The target is a protease inhibitor I9 family protein from Bacillaceae, or possibly one domain of it.

Target sequence: MNSSIYVDPKIDLNSEESIEVIIQFKTNPAKVQIALSDAGLTLDQAMQNVEESHKRFEAELIRISNEHLISFDILNRYKEVYNGVAMRIQGVNIKYLLQSSEMKAIHLNSQMSIPIQPNDPRYQI

Starting minibinder: NPEEEVYEFIPIDEEDVEDDPQSQEIFSAFVELSNTLLELAKGTVPKAIFETIFSTFNALAGILQRRKKQ

Here is the predicted structure of the unmutated complex.
């Protein structure tokens, strides 16, 4: 089944090189879950949903890794305002992650700097 | 001019937010995302993370705008 996972076109899926990627999970961060819920979702339940999403993803990752003999390294786990991980993995192995039921998107890990203007109101309190 | 990357922040005044519990939860999340975006703007950040947070921030702003008109 095609899971409609977004794959950043900058990722070279044929590369044998290890690359750094940012993976977004389908489960939203806890406060976003509450903001979008119909009713009754508590913060504790929403936080548990985030923790369980990481457990499910990592269980999937272990299974996929064993099945296809892949190496990976989880570089960061994000749970607060972004729900996902940063990971190092070979480009050619990313196709096996596309069976994940938890992954919403995968992007090449690129850094950005936000231009700061003099008198930018975001730095005034 | 679109030559610069422009991240337009939708302003929401707290006084315009309805008092019902759900509107207050949406506003709380909106504020948390806003504060996070401001902190991330002080340095470098993974582009995918910043843009996801920004997209969510705008979505919550849109919800808040619709709820104050209803």
């Amino acid at each position: 089944m095609n899971s409609s996972i977004y794959v950043d076109p900058k990722i070279d899926l044929n590369s044998e090189e290890s690359i750094e990627v940012i993976i977004q999970f389908k489960t939203n961060p806890a406060k976003v879950q509450i903001a979008l819920s119909d009713a009754g979702l508590t913060l504790d339940q929403a936080m548990q949903n985030v923790e369980e999403s990481h457990k499910r993803f990592e269980a999937e990752l272990i299974r996929i890794s064993n099945e296809h003999l892949i190496s990976f390294d989880i570089l960061n786990r994000y749970k607060e305002v972004y729900n996902g991980v940063a990971m190092r993995i070979q480009g050619v192995n990313i196709k096996y992650l596309l069976q994940s039921s938890e992954m919403k998107a995968i992007h090449l890990n690129s850094q950005m700097s936000i231009p700061i203007q003099p008198n930018d109101p975001r730095y005034q309190i | 001019n679109p030559e610069e990357e422009v991240y337009e922040f939708i302003p929401i005044d707290e006084e315009d937010v309805e008092d019902d519990p759900q509107s207050q939860e949406i506003f709380s999340a909106f504020v948390e995302l806003s504060n996070t975006l401001l902190e991330l703007a002080k340095g470098t950040v993974p582009k995918a993370i910043f843009e996801t947070i920004f997209s969510t921030f705008n979505a919550l702003a849109g919800i808040l705008q619709r709820r104050k008109k209803q």

All structures and binding outcomes described here are computed rather than measured.

## Step 1

The first mutations are L40M, T44I and F50Y. Binder Leu40 grazes the target's Ile114, loop residue Thr44 rests on its Met112, and Phe50, in helix 2, contacts both. Predicted affinity following these mutations turns out higher, and all three are carried forward.

Met40 has no stable contact, Ile44 lies against target Gln111 in place of binder Pro46, and Tyr50 keeps Ile114. The more hydrophobic Ile44 may cover this target loop better, but no mutation can be credited individually.

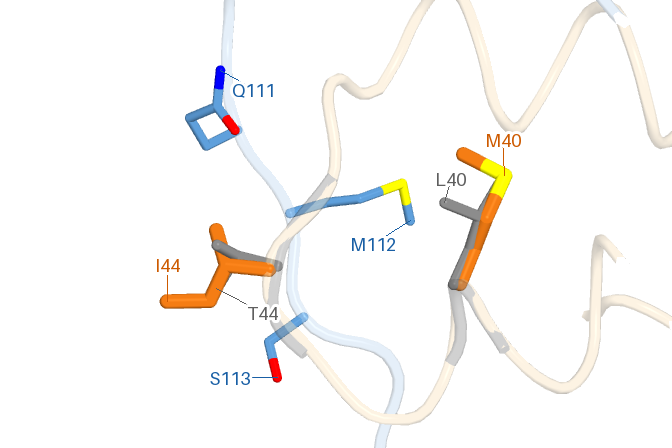
T44I and L40M near target Gln111, Met112 and Ser113, with old side chains gray, new ones orange and target residues blue. The close-ups each come from a single predicted structure, whose polar contacts are dashed; the text follows the consensus of the predictions, so the two can differ.

## Step 2

F9K, A29M and I49L alter binder residues that contact, respectively, the target's Arg122, its Lys31, and its Ile22, Tyr78 and Tyr82. Set against the running best, this variant is predicted to be a much weaker binder and is dropped.

Lys9 makes no lasting contact. Met29 adds target Val32, while binder Ser28 loses its hydrogen bond to target Lys31. Leu49 keeps both tyrosines but loses Ile22, suggesting that shape matters here as well as hydrophobicity.

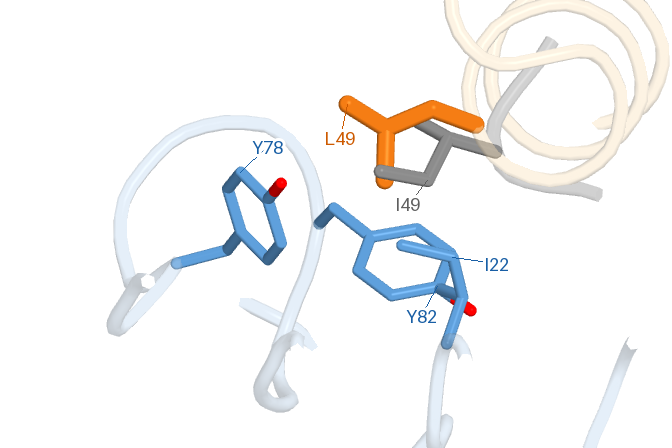
I49L beside target Ile22, Tyr78 and Tyr82.

## Step 3

A29G, E32D and L33I fall in helix 1, where Ala29 touches the target's Lys31, Glu32 forms a salt bridge with it, and Leu33 meets target Val81. Carrying them, the binder is greatly impaired in predicted binding, and the running best stands.

Asp32 preserves the salt bridge, but Gly29 and Ile33 only skim their partners. Thinner packing is a plausible cause, as is the lower helix propensity of all three replacements.

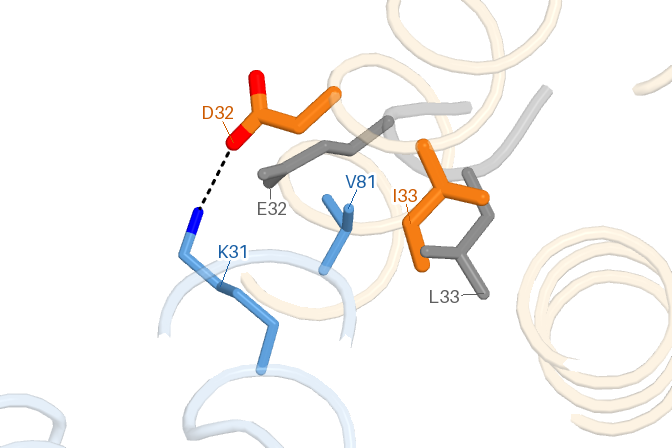
E32D and L33I with target Lys31 and Val81.

## Step 4

Y7H, E32K and I49F replace the binder's contact with target Met112, its salt bridge to Lys31, and its residue against Ile22, Tyr78 and Tyr82. In the prediction, the binder ends up binding far worse, and the mutations are discarded.

His7 leaves Met112. Lys32 lies against target Lys31 and Val81, bringing like charges together, which may be costly. Phe49 retains all three partners, so the contacts reveal no penalty there.

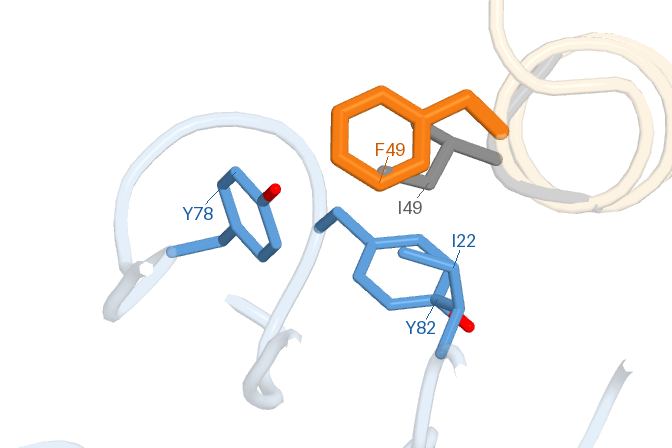
I49F among target Ile22, Tyr78 and Tyr82.

## Step 5

Q22Y, A29W and I49Y introduce aromatic rings. Binder Gln22 hydrogen-bonds to the backbone of target Ile34, Ala35 and Ser37, Ala29 faces Lys31, and Ile49 sits against Ile22 and the two tyrosines. The mutations severely compromise predicted affinity and are not kept.

No reliable pose emerges, so the new contacts are unknown. Crowding and removal of the glutamine amide are both possible explanations.

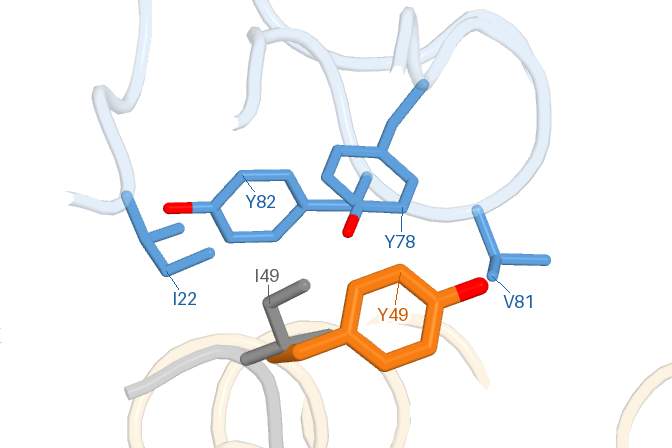
I49Y with target Ile22, Tyr78, Val81 and Tyr82.

## Step 6

Next come E32D, V45D and T52F. Binder Glu32 pairs with target Lys31, Val45 packs and shares a backbone hydrogen bond with Met112, and Thr52 touches Tyr82. Computed affinity turns out far lower, leaving the running best in place.

The binder's placement is again uncertain. A carboxylate beside hydrophobic Met112, or a bulky ring against Tyr82, could be unfavorable.

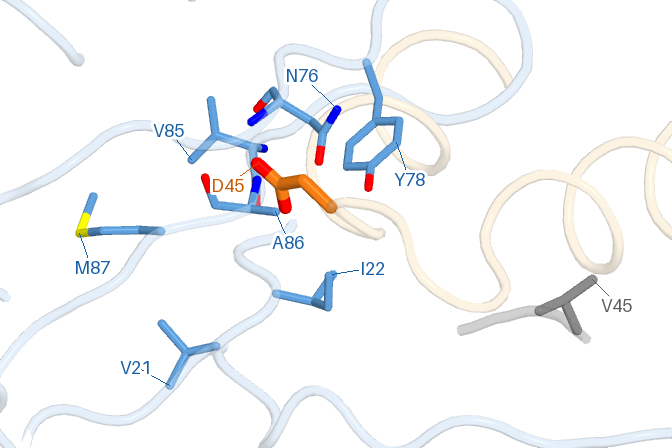
V45D, with the variant laid onto the earlier design's pose and target residues including Val21, Ile22, Tyr78 and Met87.

## Step 7

Y7F, A41V and I53M change binder residues that contact the target's Met112, Ile114 and Val81, respectively. This variant is expected to be a far weaker binder than the running best and is set aside.

The model cannot place it with confidence, so contacts offer no explanation. Although chemically mild, the mutations include two changes of shape within helices, which could disturb packing.

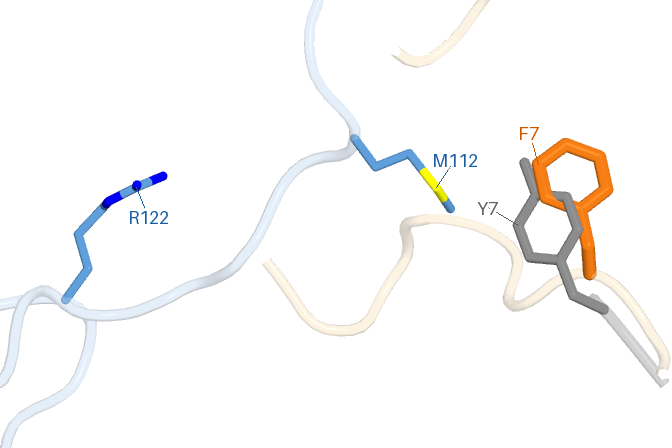
Y7F with target Met112 and Arg122.

## Step 8

E32T, T36A and V45P act on the binder's salt bridge to target Lys31, a helix contact with Val81, and the loop residue bonded to Met112. Carrying them, the binder is improved in predicted binding and becomes the running best.

Thr32 packs against Lys31 without a salt bridge, Ala36 still meets Val81, and Pro45 keeps both interactions with Met112. Binder Leu38 loses target Tyr123. Proline may stiffen the loop and alanine stabilize the helix, though their effects are not separated. The salt bridge appears dispensable.

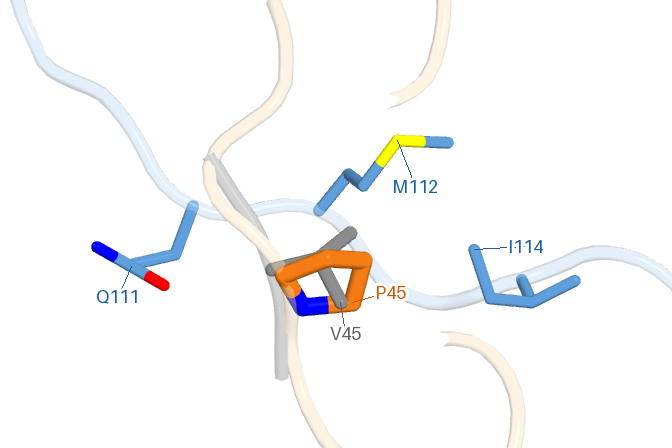
V45P beside target Gln111, Met112 and Ile114.

## Step 9

E8N, S28D and L37W follow. Binder Ser28 hydrogen-bonds to target Lys31, while Glu8 and Leu37 have no consistent partner. The binder ends up binding far worse in the model, and the variant is dropped.

Asp28 forms a salt bridge with Lys31, Trp37 brushes target Asn119, and Asn8 remains free. The binder shifts, gaining contacts with target Pro121 and Arg122 but losing its hydrogen bonds from Gln22 to Ile34 and from Pro45 to Met112. The bulky tryptophan may drive this unfavorable exchange.

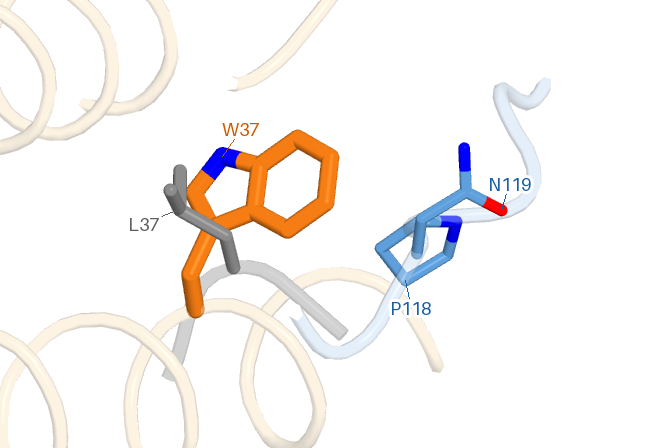
L37W near target Pro118 and Asn119.

## Step 10

Y7S, I49V and Y50T each shrink a side chain. Binder Tyr7 and Tyr50 now both rest on target Met112, and Ile49 on Ile22, Tyr78 and Tyr82. The mutations sharply compromise predicted affinity and are not retained.

The pose moves, Ser7 loses Met112, and Val49 loses Ile22, although Thr50 still reaches Met112. The smaller residues in helix 2 probably leave the interface underfilled.

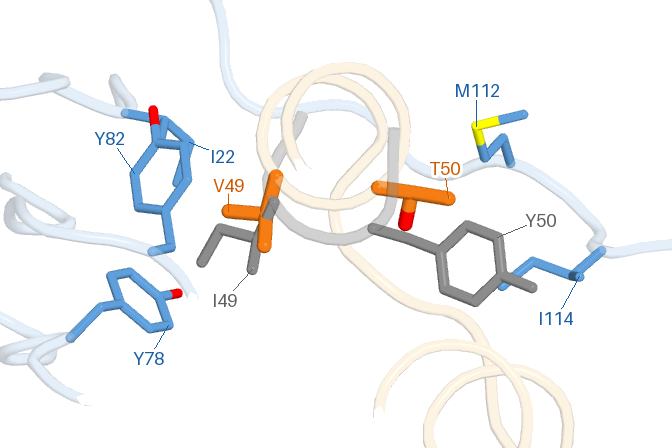
I49V and Y50T with target Ile22, Tyr78, Tyr82, Met112 and Ile114.

## Step 11

V6E changes a binder residue without a regular partner, while P45S and Y50F change two that lie against target Met112. Predicted affinity turns out essentially unchanged, so the running best remains.

In a shifted pose, Glu6 stays unengaged, Ser45 keeps only the backbone hydrogen bond, and Phe50 contacts target Met112 and Ile114. That bond needs no particular side chain, which may explain the tolerance of serine.

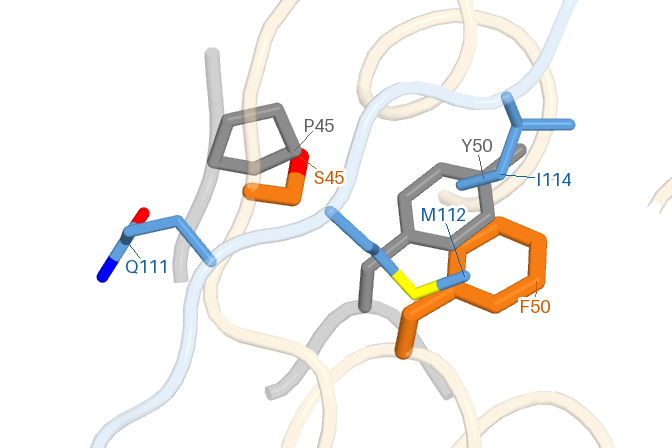
P45S and Y50F beside target Gln111, Met112 and Ile114.

## Step 12

The mutations are L33M, L38V and L60W. Binder Leu33 packs against target Val81, Leu38 grazes Arg122, and Leu60 lightly touches Ala35 and Leu36. Set against the running best, the variant is a much weaker predicted binder and is discarded.

Met33 loses Val81, Val38 skims target Gln117, and Trp60 presses on target Val32, Ala35 and Leu36. Binder Gln22 loses its bonds to Ile34 and Ser37, and Thr32 leaves Lys31. The indole may wedge helix 1 away from the target.

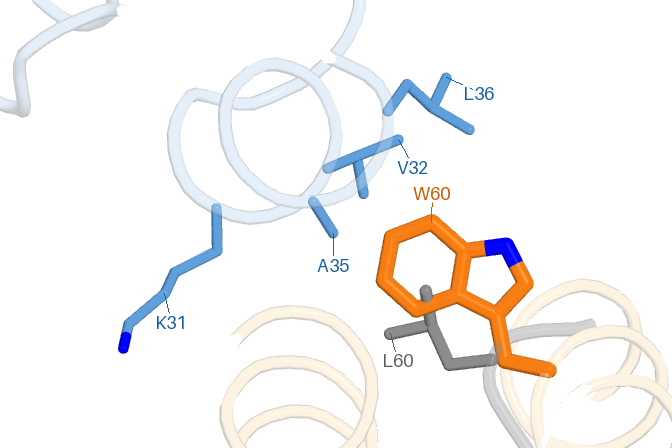
L60W with target Lys31, Val32, Ala35 and Leu36.

## Step 13

E4G, L38Q and Y50F affect binder Glu4, which has no stable contact, Leu38, at the edge of target Arg122, and Tyr50, on Met112. Carrying them, the binder is about unchanged in predicted binding, and they are not adopted.

Gly4 remains free, Gln38 reaches target Ile125, and Phe50 keeps Met112. Together with step 11, this suggests that the hydroxyl of Tyr50 contributes little.

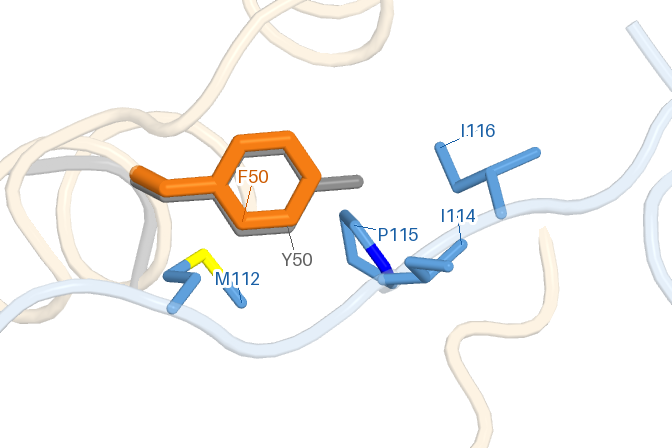
Y50F with target Met112, Ile114, Pro115 and Ile116.

## Step 14

E8G, F9L and E25G replace the binder's unengaged Glu8, its Phe9, which brushes target Gln117, and its Glu25, which lies on target Ile34. The binder is predicted to end up binding worse, and the running best stands.

Gly8 and Leu9 lack steady contacts, and Gly25 only grazes target Ala35. As the pose shifts, binder Thr32 gains a hydrogen bond to Lys31, but Tyr7 loses Met112 and Gln22 its bond to Ile34. Glycine may loosen helix 1 near Gln22.

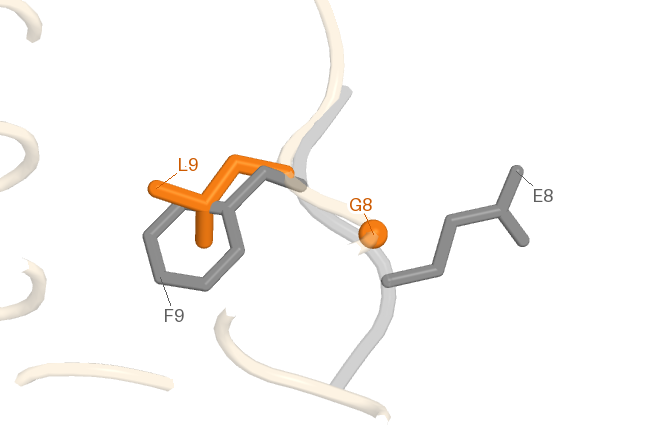
F9L and E8G, with the old binder laid onto the new pose and no target residue close enough to draw.

## Step 15

V6D, Y7S and S28D alter the binder's free Val6, its Tyr7 on target Met112, and its Ser28, hydrogen-bonded to target Lys31. The mutations largely spare predicted affinity but are not carried forward.

Asp6 and Ser7 have no steady partners, while Asp28 packs against Lys31 and forms a salt bridge, and binder Thr32 hydrogen-bonds to the same lysine. These gains may offset the lost contact. Tolerance of S28D and Y7S here points toward the other mutations in steps 9 and 10.

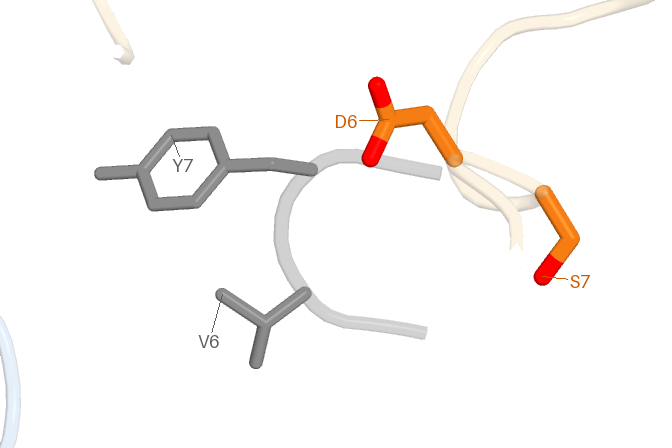
Y7S and V6D, with the old binder laid onto the new pose and no target residue near enough to show.

## Step 16

L38E, A41I and I49Y are combined. Binder Leu38 and Ala41 skim target Arg122, Ala41 also skims Tyr123, and Ile49 contacts Ile22, Tyr78 and Tyr82. Modelled affinity turns out far lower, and the variant is dropped.

Glu38 and Ile41 make no lasting contact. Tyr49 keeps the tyrosines but loses Ile22, while binder Thr52 gains target Gln24 and Ile53 gains Tyr82. The ring may fit this hydrophobic patch less well than isoleucine.

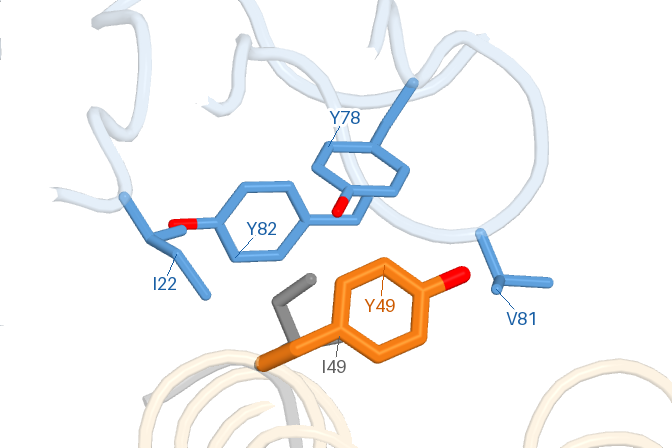
I49Y beside target Ile22, Tyr78, Val81 and Tyr82.

## Step 17

V6Y, T32L and P45G replace the binder's unengaged Val6, its Thr32 against target Lys31, and its Pro45, packed and bonded to Met112. The variant is predicted to be roughly equivalent to the running best and is not adopted.

Tyr6 stays free, Leu32 contacts target Lys31 and Val81, and Gly45 keeps just the backbone bond. Binder Glu25 gains a salt bridge to Lys31, and Pro46 meets target Ile22. These additions may balance the lost proline packing.

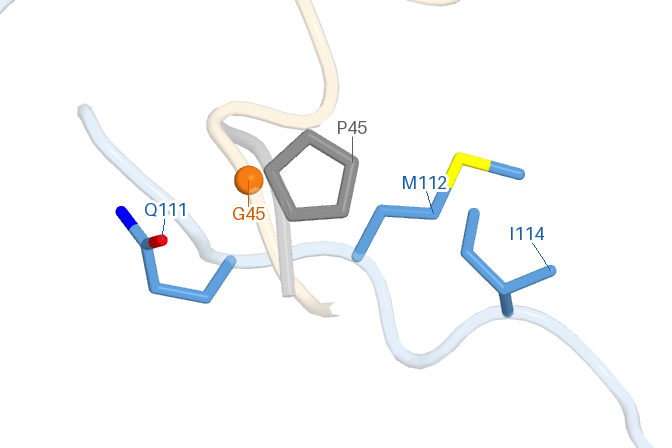
P45G with target Gln111, Met112 and Ile114.

## Final design and target preferences

The best design overall comes from step 8 and carries E32T, T36A, L40M, T44I, V45P and F50Y. Its interface is modelled with confidence, and it is predicted to bind better than the starting design.

Final sequence: NPEEEVYEFIPIDEEDVEDDPQSQEIFSAFVTLSNALLEMAKGIPPKAIYETIFSTFNALAGILQRRKKQ

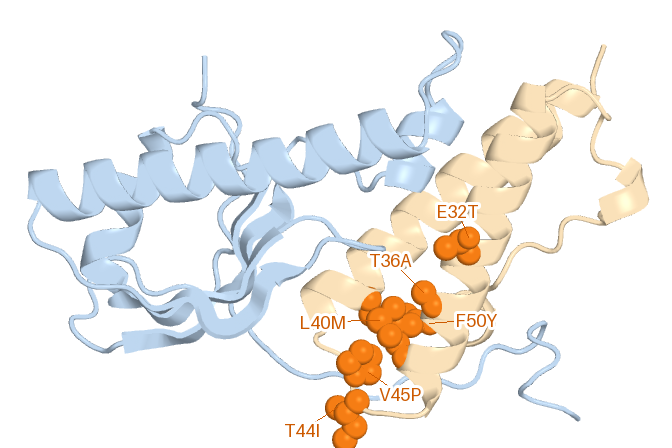
The final complex, with the target pale blue, the binder pale orange and side chains that differ from the start as orange spheres.

Because mutations always came in groups, individual preferences remain inferences. The predictions favor isoleucine at binder position 49, against the target's Ile22, Tyr78 and Tyr82; every variant replacing it fares far worse. They also favor Leu33, Ala36 and Ile53 around target Val81, and a small Ala29 against target Lys31. Beside that lysine, uncharged threonine or leucine suits binder position 32, and serine or aspartate suits position 28.

Backbone recognition appears to anchor both ends of the interface: binder Gln22 bonds to target Ile34, Ala35 and Ser37, while binder Pro45 and Lys47 pair with target Met112 and Ser110. Position 45 accepts proline, serine or glycine, and position 50 an aromatic ring against Met112.

The predictions discourage tryptophan at binder positions 29, 37 and 60, aspartate or lysine at 32, aspartate at 45, larger branched residues at 41, and glycine at 25 or 29. Added contacts do not appear to help when they come at the expense of the backbone hydrogen bonds.